User: A tryptophan, the only one in this BlaI/MecI family transcriptional repressor from Gammaproteobacteria, lies in the site where a nanobody is modelled to sit.

The target: MNNLPKPTKTELAILNIMWMISPATVRQIHEEIIKNGKTSYTTTLKMLQVMHQKGLVTRNSENKAHIYDPTLTKKATQRQMLEDLKNRLFGGSISSLVLQALGTNKTTKQSELDEIKALLDKVEENN

The starting nanobody: QVQLVESGGGLVQPGGSLRLSCAASGFTFSSYLFNWYRQVPGQGLEWVTSILTSGSTYYADSVKGRFTVSRDNPKSTVSLQMNSLKPEDTGVYYCMAKSDDNVYDRHWGQGTQVTVSS

Predicted starting complex, target first:
């Protein structure tokens, strides 16, 4: 059972880059971060150090530049956060969570709706 | 036994093209994302491109518009089409597979040399 702290919004943004490009150095991660906003190199470095202290990322210091990797995969992080949200806010009810998500997202793409409908059809066929 | 084998490297003049291939065996190919990295002499590894399990692709700014990564799940291969090559593209190119399910499940190839020189 993974008992890691939940990533903050900013930490998730960094993790989304790392799930794609890691293993990577601070500079490589920073260069991807600044494509979407202004952040100093020093801020990126401090964020990665804090994330390492929290166990969200691992660090290899054997080379001249530290190499960082996420501790969990994207899938594992999604499952952990969804399970926590389900239990804390929705009484353990996956249907309540899903219904609230669909009711809140007024701009759900038709392609997403088609995917959801296809999944529901498959479940109904197997019952 | 897990194996990644890169091929297709060589010597090419500036402006030329090469197509690299990464042949994978020993694991369920469709469950892995693949990255290309390159090692330039005197520098560390540089991320070049990613292709996700969904087929979505991402590129470093230095290669965007010139390189195209693709995957062929039935043949268990990843390809990197490199066009408009420049001397700064010279290096050893490595293919790396990463699992969606296990952060420690990753595999590297041996690398293939690309040299861009007049």
């Amino acid at each position: 059972m993974n008992n890691l702290p939940k990533p903050t919004k900013t930490e998730l943004a960094i993790l989304n880059i790392m799930w794609m490009i890691s293993p990577a150095t601070v500079r490589q991660i920073h260069e991807e971060i600044i494509k979407n906003g202004k952040t100093s190199y020093t801020t990126t470095l401090k964020m990665l150090q804090v994330m390492h202290q929290k166990g969200l990322v691992t660090r290899n210091s054997e080379n001249k530049a530290h190499i960082y990797d996420p501790t969990l995969t994207k899938k594992a992080t999604q499952r952990q956060m969804l399970e926590d949200l389900k239990n804390r806010l929705f009484g353990g009810s996956i249907s309540s969570l899903v219904l609230q998500a669909l009711g809140t997202n007024k701009t759900t793409k038709q392609s997403e709706l088609d995917e959801i409908k296809a999944l529901l059809d498959k479940v109904e066929e197997n019952n | 036994q897990v194996q990644l084998v890169e091929s297709g490297g060589g010597l090419v003049q500036p402006g030329g093209s090469l197509r690299l291939s990464c042949a994978a065996s020993g694991f369920t190919f469709s469950s892995y994302l693949f990255n290309w990295y390159r090692q330039v002499p005197g520098q560390g590894l540089e991320w070049v491109t990613s292709i996700l399990t969904s087929g979505s692709t991402y590129y470093a700014d230095s290669v965007k518009g010139r390189f195209t990564v693709s995957r062929d799940n039935p043949k268990s291969t990843v390809s990197l089409q490199m066009n408009s090559l420049k001397p700064e593209d010279t290096g050893v190119y490595y293919c790396m597979a990463k699992s969606d399910d296990n952060v420690y499940d990753r595999h590297w190839g041996q690398g293939t040399q690309v040299t861009v020189s007049s």

How do they meet?

Advisor: The structures and binding effects are all computed, not measured, and may be mistaken. Target W19 begins a stretch, running through M20, I21 and S22, whose backbone forms hydrogen bonds with nanobody N35, Y37, S50 and K98. Salt bridges reach target K35, D69 and K75. Numbering is sequential along each chain, not an antibody scheme.

User: The first step changes the nanobody by Y59W+R106Y. Y59 in CDR2 only grazes target K35, while R106 in CDR3 forms a salt bridge with target D69. What is the expected outcome?

Advisor: Binding is likely impaired, so the start remains the running best. The variant has no reliable pose. Losing the charge pair is a plausible cause, though the two replacements are not separated.

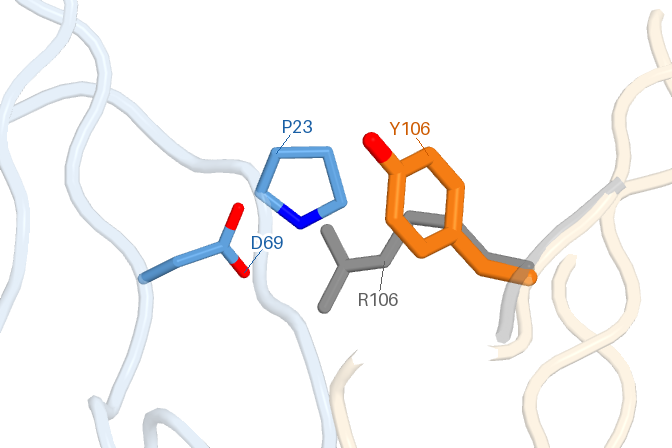
R106Y is laid onto the earlier pose near target P23 and D69, with the old side chain gray, the new one orange and target residues blue. In every panel, a dashed line is a polar contact in that particular model; a bond that most other predictions lack is treated as absent in the text.

User: In L33N+D101L, L33 of CDR1 starts out brushing target W19, and D101 of CDR3 pairs with target K75. Does this variant bind more tightly than the running best?

Advisor: No, it is predicted to bind less tightly and is set aside. Its placement is uncertain. Leucine cannot form the salt bridge, and asparagine puts a polar group beside the tryptophan; either could matter.

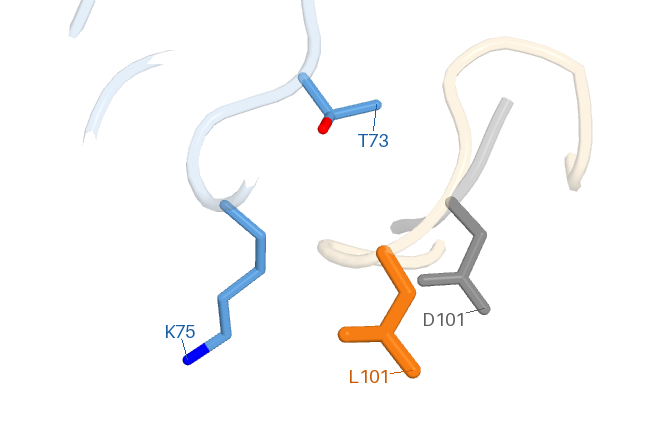
D101L is shown with target T73 and K75.

User: N35 in CDR1 hydrogen-bonds to the backbone of target M20, and Y104 in CDR3 has no lasting contact. What does N35L+Y104R do to binding?

Advisor: It strengthens predicted binding and becomes the running best. L35 rests against target I21, while R104 finds no regular partner. Nanobody Y37 gains a hydrogen bond to the backbone of target P23, and nanobody K98 gains one to target S22. Matching leucine with a nonpolar neighbour may outweigh the lost bond, but neither replacement can take sole credit.

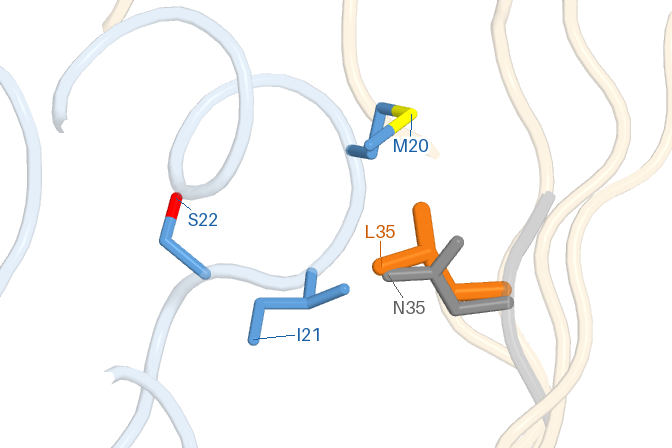
N35L appears beside target M20, I21 and S22.

User: R106H replaces just the arginine paired with target D69. Is this variant going to bind worse?

Advisor: Yes, it is expected to bind far worse, so R106 stays. No dependable complex emerges. Histidine is shorter and mostly neutral, which suggests that the aspartate needs a partner with reach and positive charge.

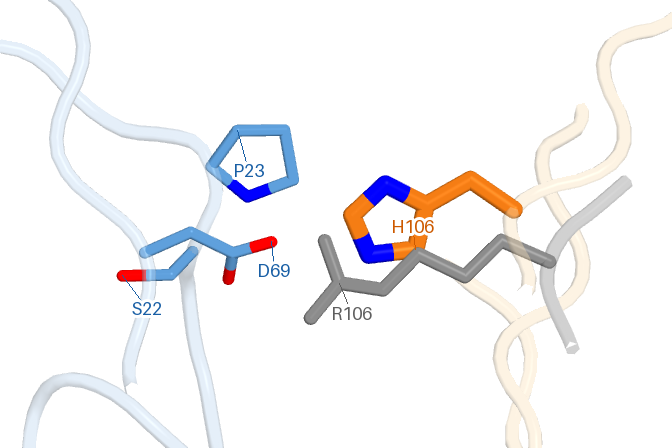
R106H is drawn with target S22, P23 and D69.

User: S50 in CDR2 hydrogen-bonds to the backbone of target M20. Judge S50E: does binding drop?

Advisor: Yes, computed binding drops sharply, and serine is kept. The variant cannot be placed with confidence. Glutamate is longer and normally cannot donate a hydrogen bond, so it probably fits poorly this close to the target backbone.

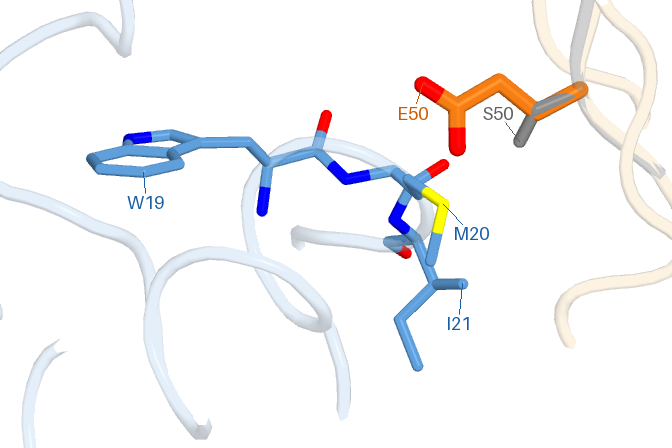
S50E is overlaid on the earlier pose by target W19, M20 and I21.

User: K98 in CDR3 hydrogen-bonds to the backbone of target W19 and S22, and to the S22 side chain. Report the expected outcome of K98H.

Advisor: Likely much impaired relative to the running best, which stands. There is no trustworthy pose. Lysine carries a charged hydrogen-bond donor on a flexible arm, and a short, rigid histidine presumably cannot reach the same partners.

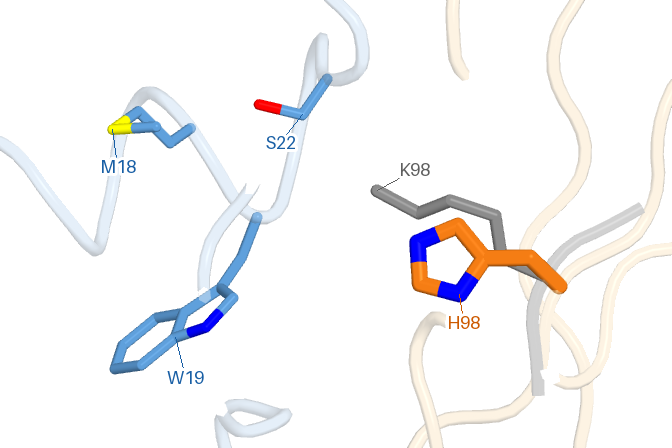
K98H is shown with target M18, W19 and S22.

User: L35F+K98L changes that same lysine along with the leucine lying against target I21. Does it bind more tightly than the running best?

Advisor: No, far less tightly in the prediction, and neither replacement is kept. No clear binding mode appears. Leucine at 98 has no side-chain donor, and phenylalanine may crowd position 35, but their shares of the loss are unknown.

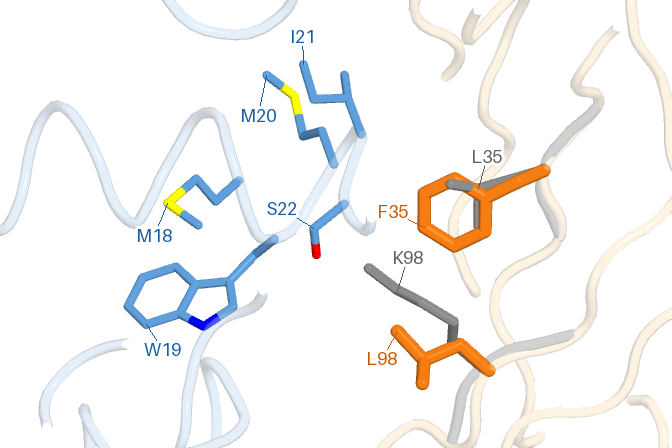
L35F+K98L is laid onto the earlier pose along target M18 through S22.

User: Judge S50V+M96Q. S50 bonds to the backbone of target M20, and M96 in CDR3 lightly touches target S22 and P23. Does binding drop?

Advisor: Yes, predicted binding falls steeply, leaving the running best unchanged. The pose is unresolved. Valine is fairly small but has no hydroxyl, which fits a need for serine's hydrogen bond, although M96Q may contribute.

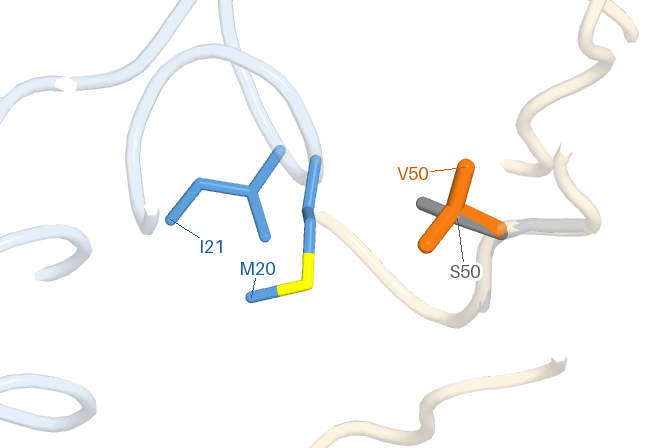
S50V is superimposed on the earlier pose near target M20 and I21.

User: Y58 in CDR2 lies against target M20. What does Y58L do?

Advisor: It strengthens modelled binding and joins the running best. L58 contacts the same methionine, so the contacts alone do not explain the gain. A smaller aliphatic side chain may simply fit it more comfortably.

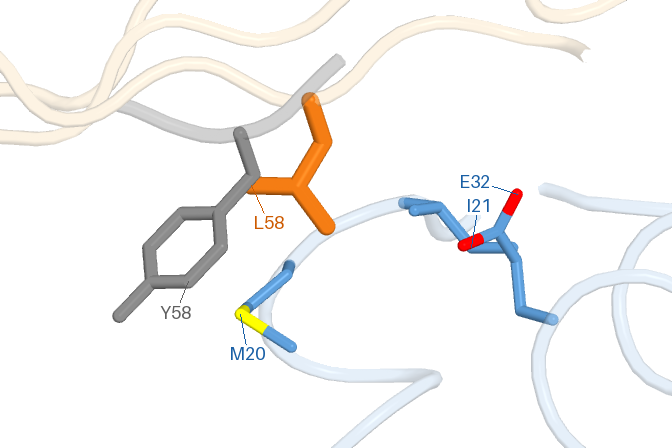
Y58L appears with target M20, I21 and E32.

User: N102 in CDR3 hardly reaches target T73. Is N102T going to bind worse?

Advisor: No, it is predicted to bind better and is carried forward. T102 hydrogen-bonds through its backbone to target T73 and nestles against target A76 and R79. Nanobody R104 now pairs with target D69, and the backbone of nanobody W47 bonds to target Q28. Within CDR3, D101 takes over D100's backbone bond to target T73 and gives up its salt bridge to target K75. Branched threonine may settle the loop into a better arrangement.

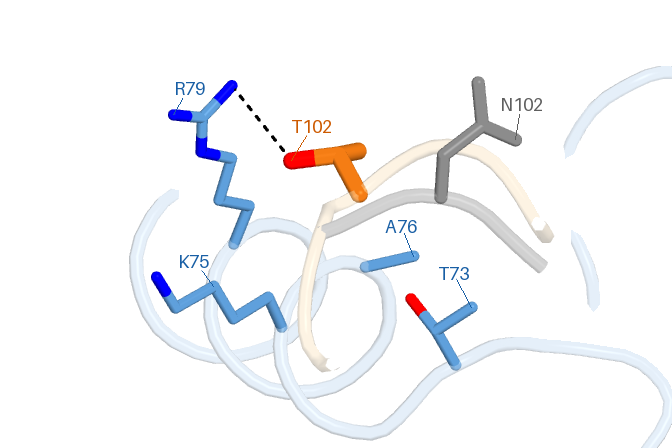
N102T is shown near target T73, K75, A76 and R79, with the old binder laid onto the new pose.

User: Nanobody R104 and R106 now both pair with target D69. What is expected of R106P relative to the running best?

Advisor: Binding is likely severely impaired, so arginine stays. P106 makes no stable contact, R104 loses its salt bridge too, and T102 loses its bond to target T73. Nanobody D100 gains backbone bonds to target T73 and K75, apparently too little compensation. Besides removing a charge, proline may distort the loop.

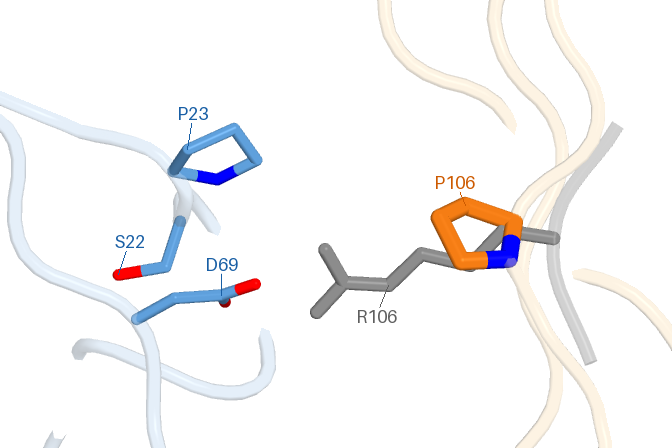
R106P is drawn beside target S22, P23 and D69.

User: K98W replaces the lysine bonded to the backbone of target W19 and S22. Does it bind more tightly?

Advisor: No, it is computed to bind far less tightly and is discarded, with no convincing pose. Histidine and tryptophan each fare badly here, suggesting a need for lysine's slender shape and charged tip.

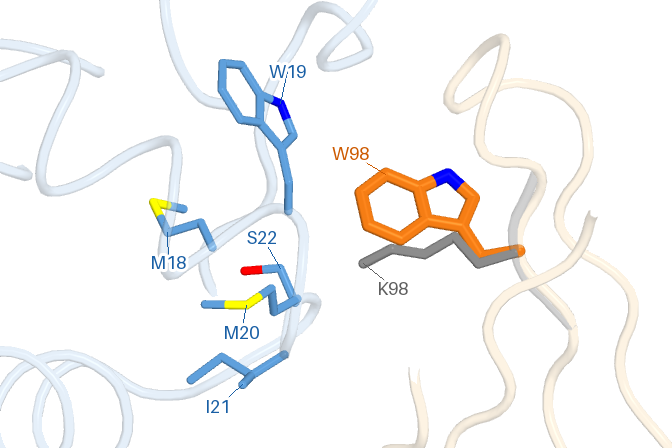
K98W is overlaid on the earlier pose along target M18 through S22.

User: Nanobody L33 skims target W19 and M20, and the backbone of D101 bonds to target T73. What does L33Y+D101E do?

Advisor: It weakens predicted binding and is not kept. Y33 leans on target W19, and E101 forms salt bridges with target K75 and R79. Nanobody V103 meets target L72, and D100 regains its bond to target T73. However, T102 loses its hold on target T73 and A76, and R104 its bridge to target D69. That earlier loop arrangement may be worth more than the added contacts.

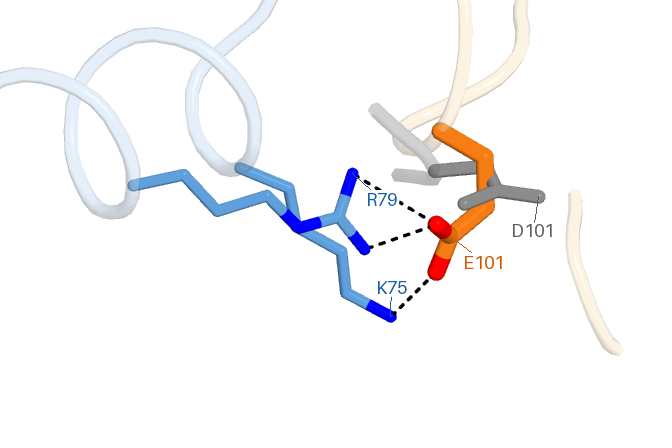
D101E appears with target K75 and R79.

User: Judge L35Y, which replaces the leucine resting on target I21. Does binding drop?

Advisor: Yes, modelled binding drops a long way, so leucine remains. Y35 still contacts target I21 and adds a hydrogen bond to the backbone of target W19, but nanobody T102 loses its bond to target T73. The bulky ring may shift the nanobody enough to disturb CDR3.

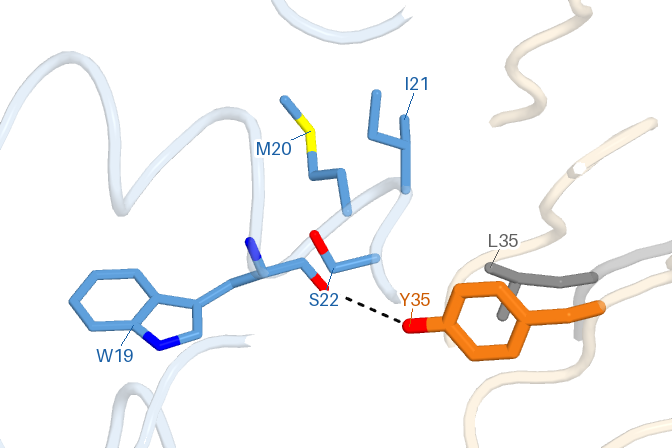
L35Y is shown with target W19, M20, I21 and S22.

User: L35I+L58F alters the leucines touching target I21 and M20, respectively. Judge this step: does binding fall?

Advisor: Yes, it is predicted to fall heavily, and both leucines stay. The variant has no well-defined pose. Both positions remain hydrophobic, so shape probably matters, whether isoleucine's earlier branch, phenylalanine's ring or both.

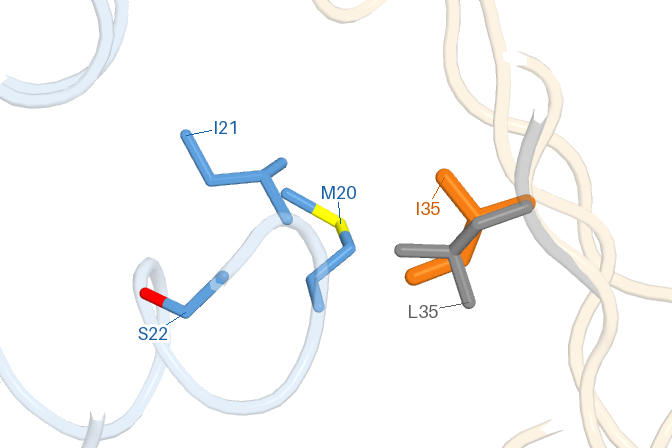
L35I is drawn near target M20, I21 and S22.

User: L58 sits against target M20, and D100 in CDR3 against target K75. Report the expected outcome of L58F+D100V.

Advisor: Likely greatly impaired relative to the running best, which holds. No reliable placement is found. L58F appears in two unfavourable pairs but never alone, and removing an acid beside the target lysine could also be costly.

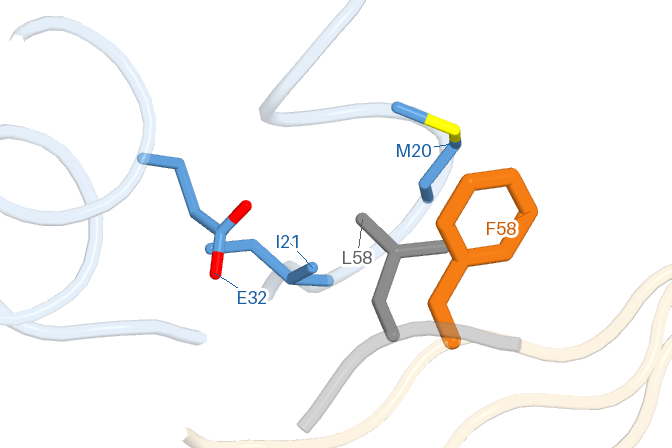
L58F appears beside target M20, I21 and E32.

User: S50R replaces the serine bonded to the backbone of target M20. Does it bind more tightly than the running best?

Advisor: No, far less tightly by prediction, so serine stays. The complex is poorly defined. Long side chains of either charge fare badly here, which points to limited room.

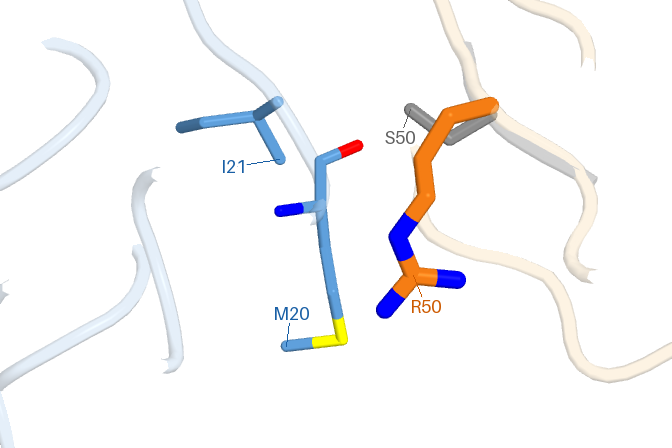
S50R is laid onto the earlier pose near target M20 and I21.

User: Y59 in CDR2 makes only glancing contact with target E32 and K35. What does Y59I do?

Advisor: Nothing notable; expected binding holds steady, and the running best keeps tyrosine. I59 grazes the same residues, suggesting that this side chain contributes little.

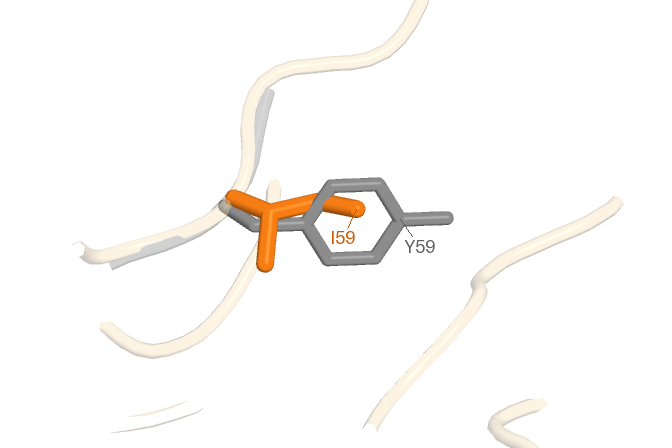
Y59I is shown with no target residue close enough to draw.

User: Which design is best overall?

Advisor: It carries N35L+Y58L+N102T+Y104R and is predicted to bind far better than the start, with moderate confidence in its modelled interface.

Its sequence: QVQLVESGGGLVQPGGSLRLSCAASGFTFSSYLFLWYRQVPGQGLEWVTSILTSGSTLYADSVKGRFTVSRDNPKSTVSLQMNSLKPEDTGVYYCMAKSDDTVRDRHWGQGTQVTVSS

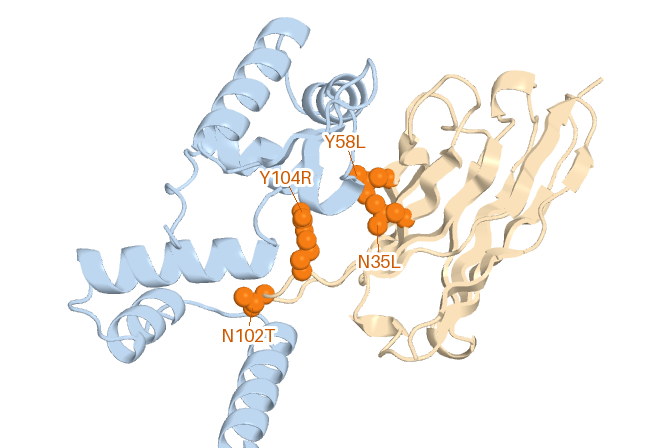
The whole final complex has the target in pale blue and the nanobody in pale orange, with side chains that differ from the start as orange spheres.

User: What does this target want from a binder?

Advisor: The predictions favor hydrogen bonds to the target backbone from W19 to P23, supplied by a small serine at nanobody position 50, lysine at 98 and framework Y37. Around them, they favor leucines at 35 and 58 against target I21 and M20. Nanobody W47, L52 and W108 add packing, though they, like Y37, are never varied.

In CDR3, the predictions favor arginine at 106, accompanied by R104, facing target D69, and threonine at 102 against target T73, A76 and R79. They disfavor long side chains at 50, rings at 35 or 98, and losing the charge at 106. Extra contacts appear to be a poor trade when they unseat this loop.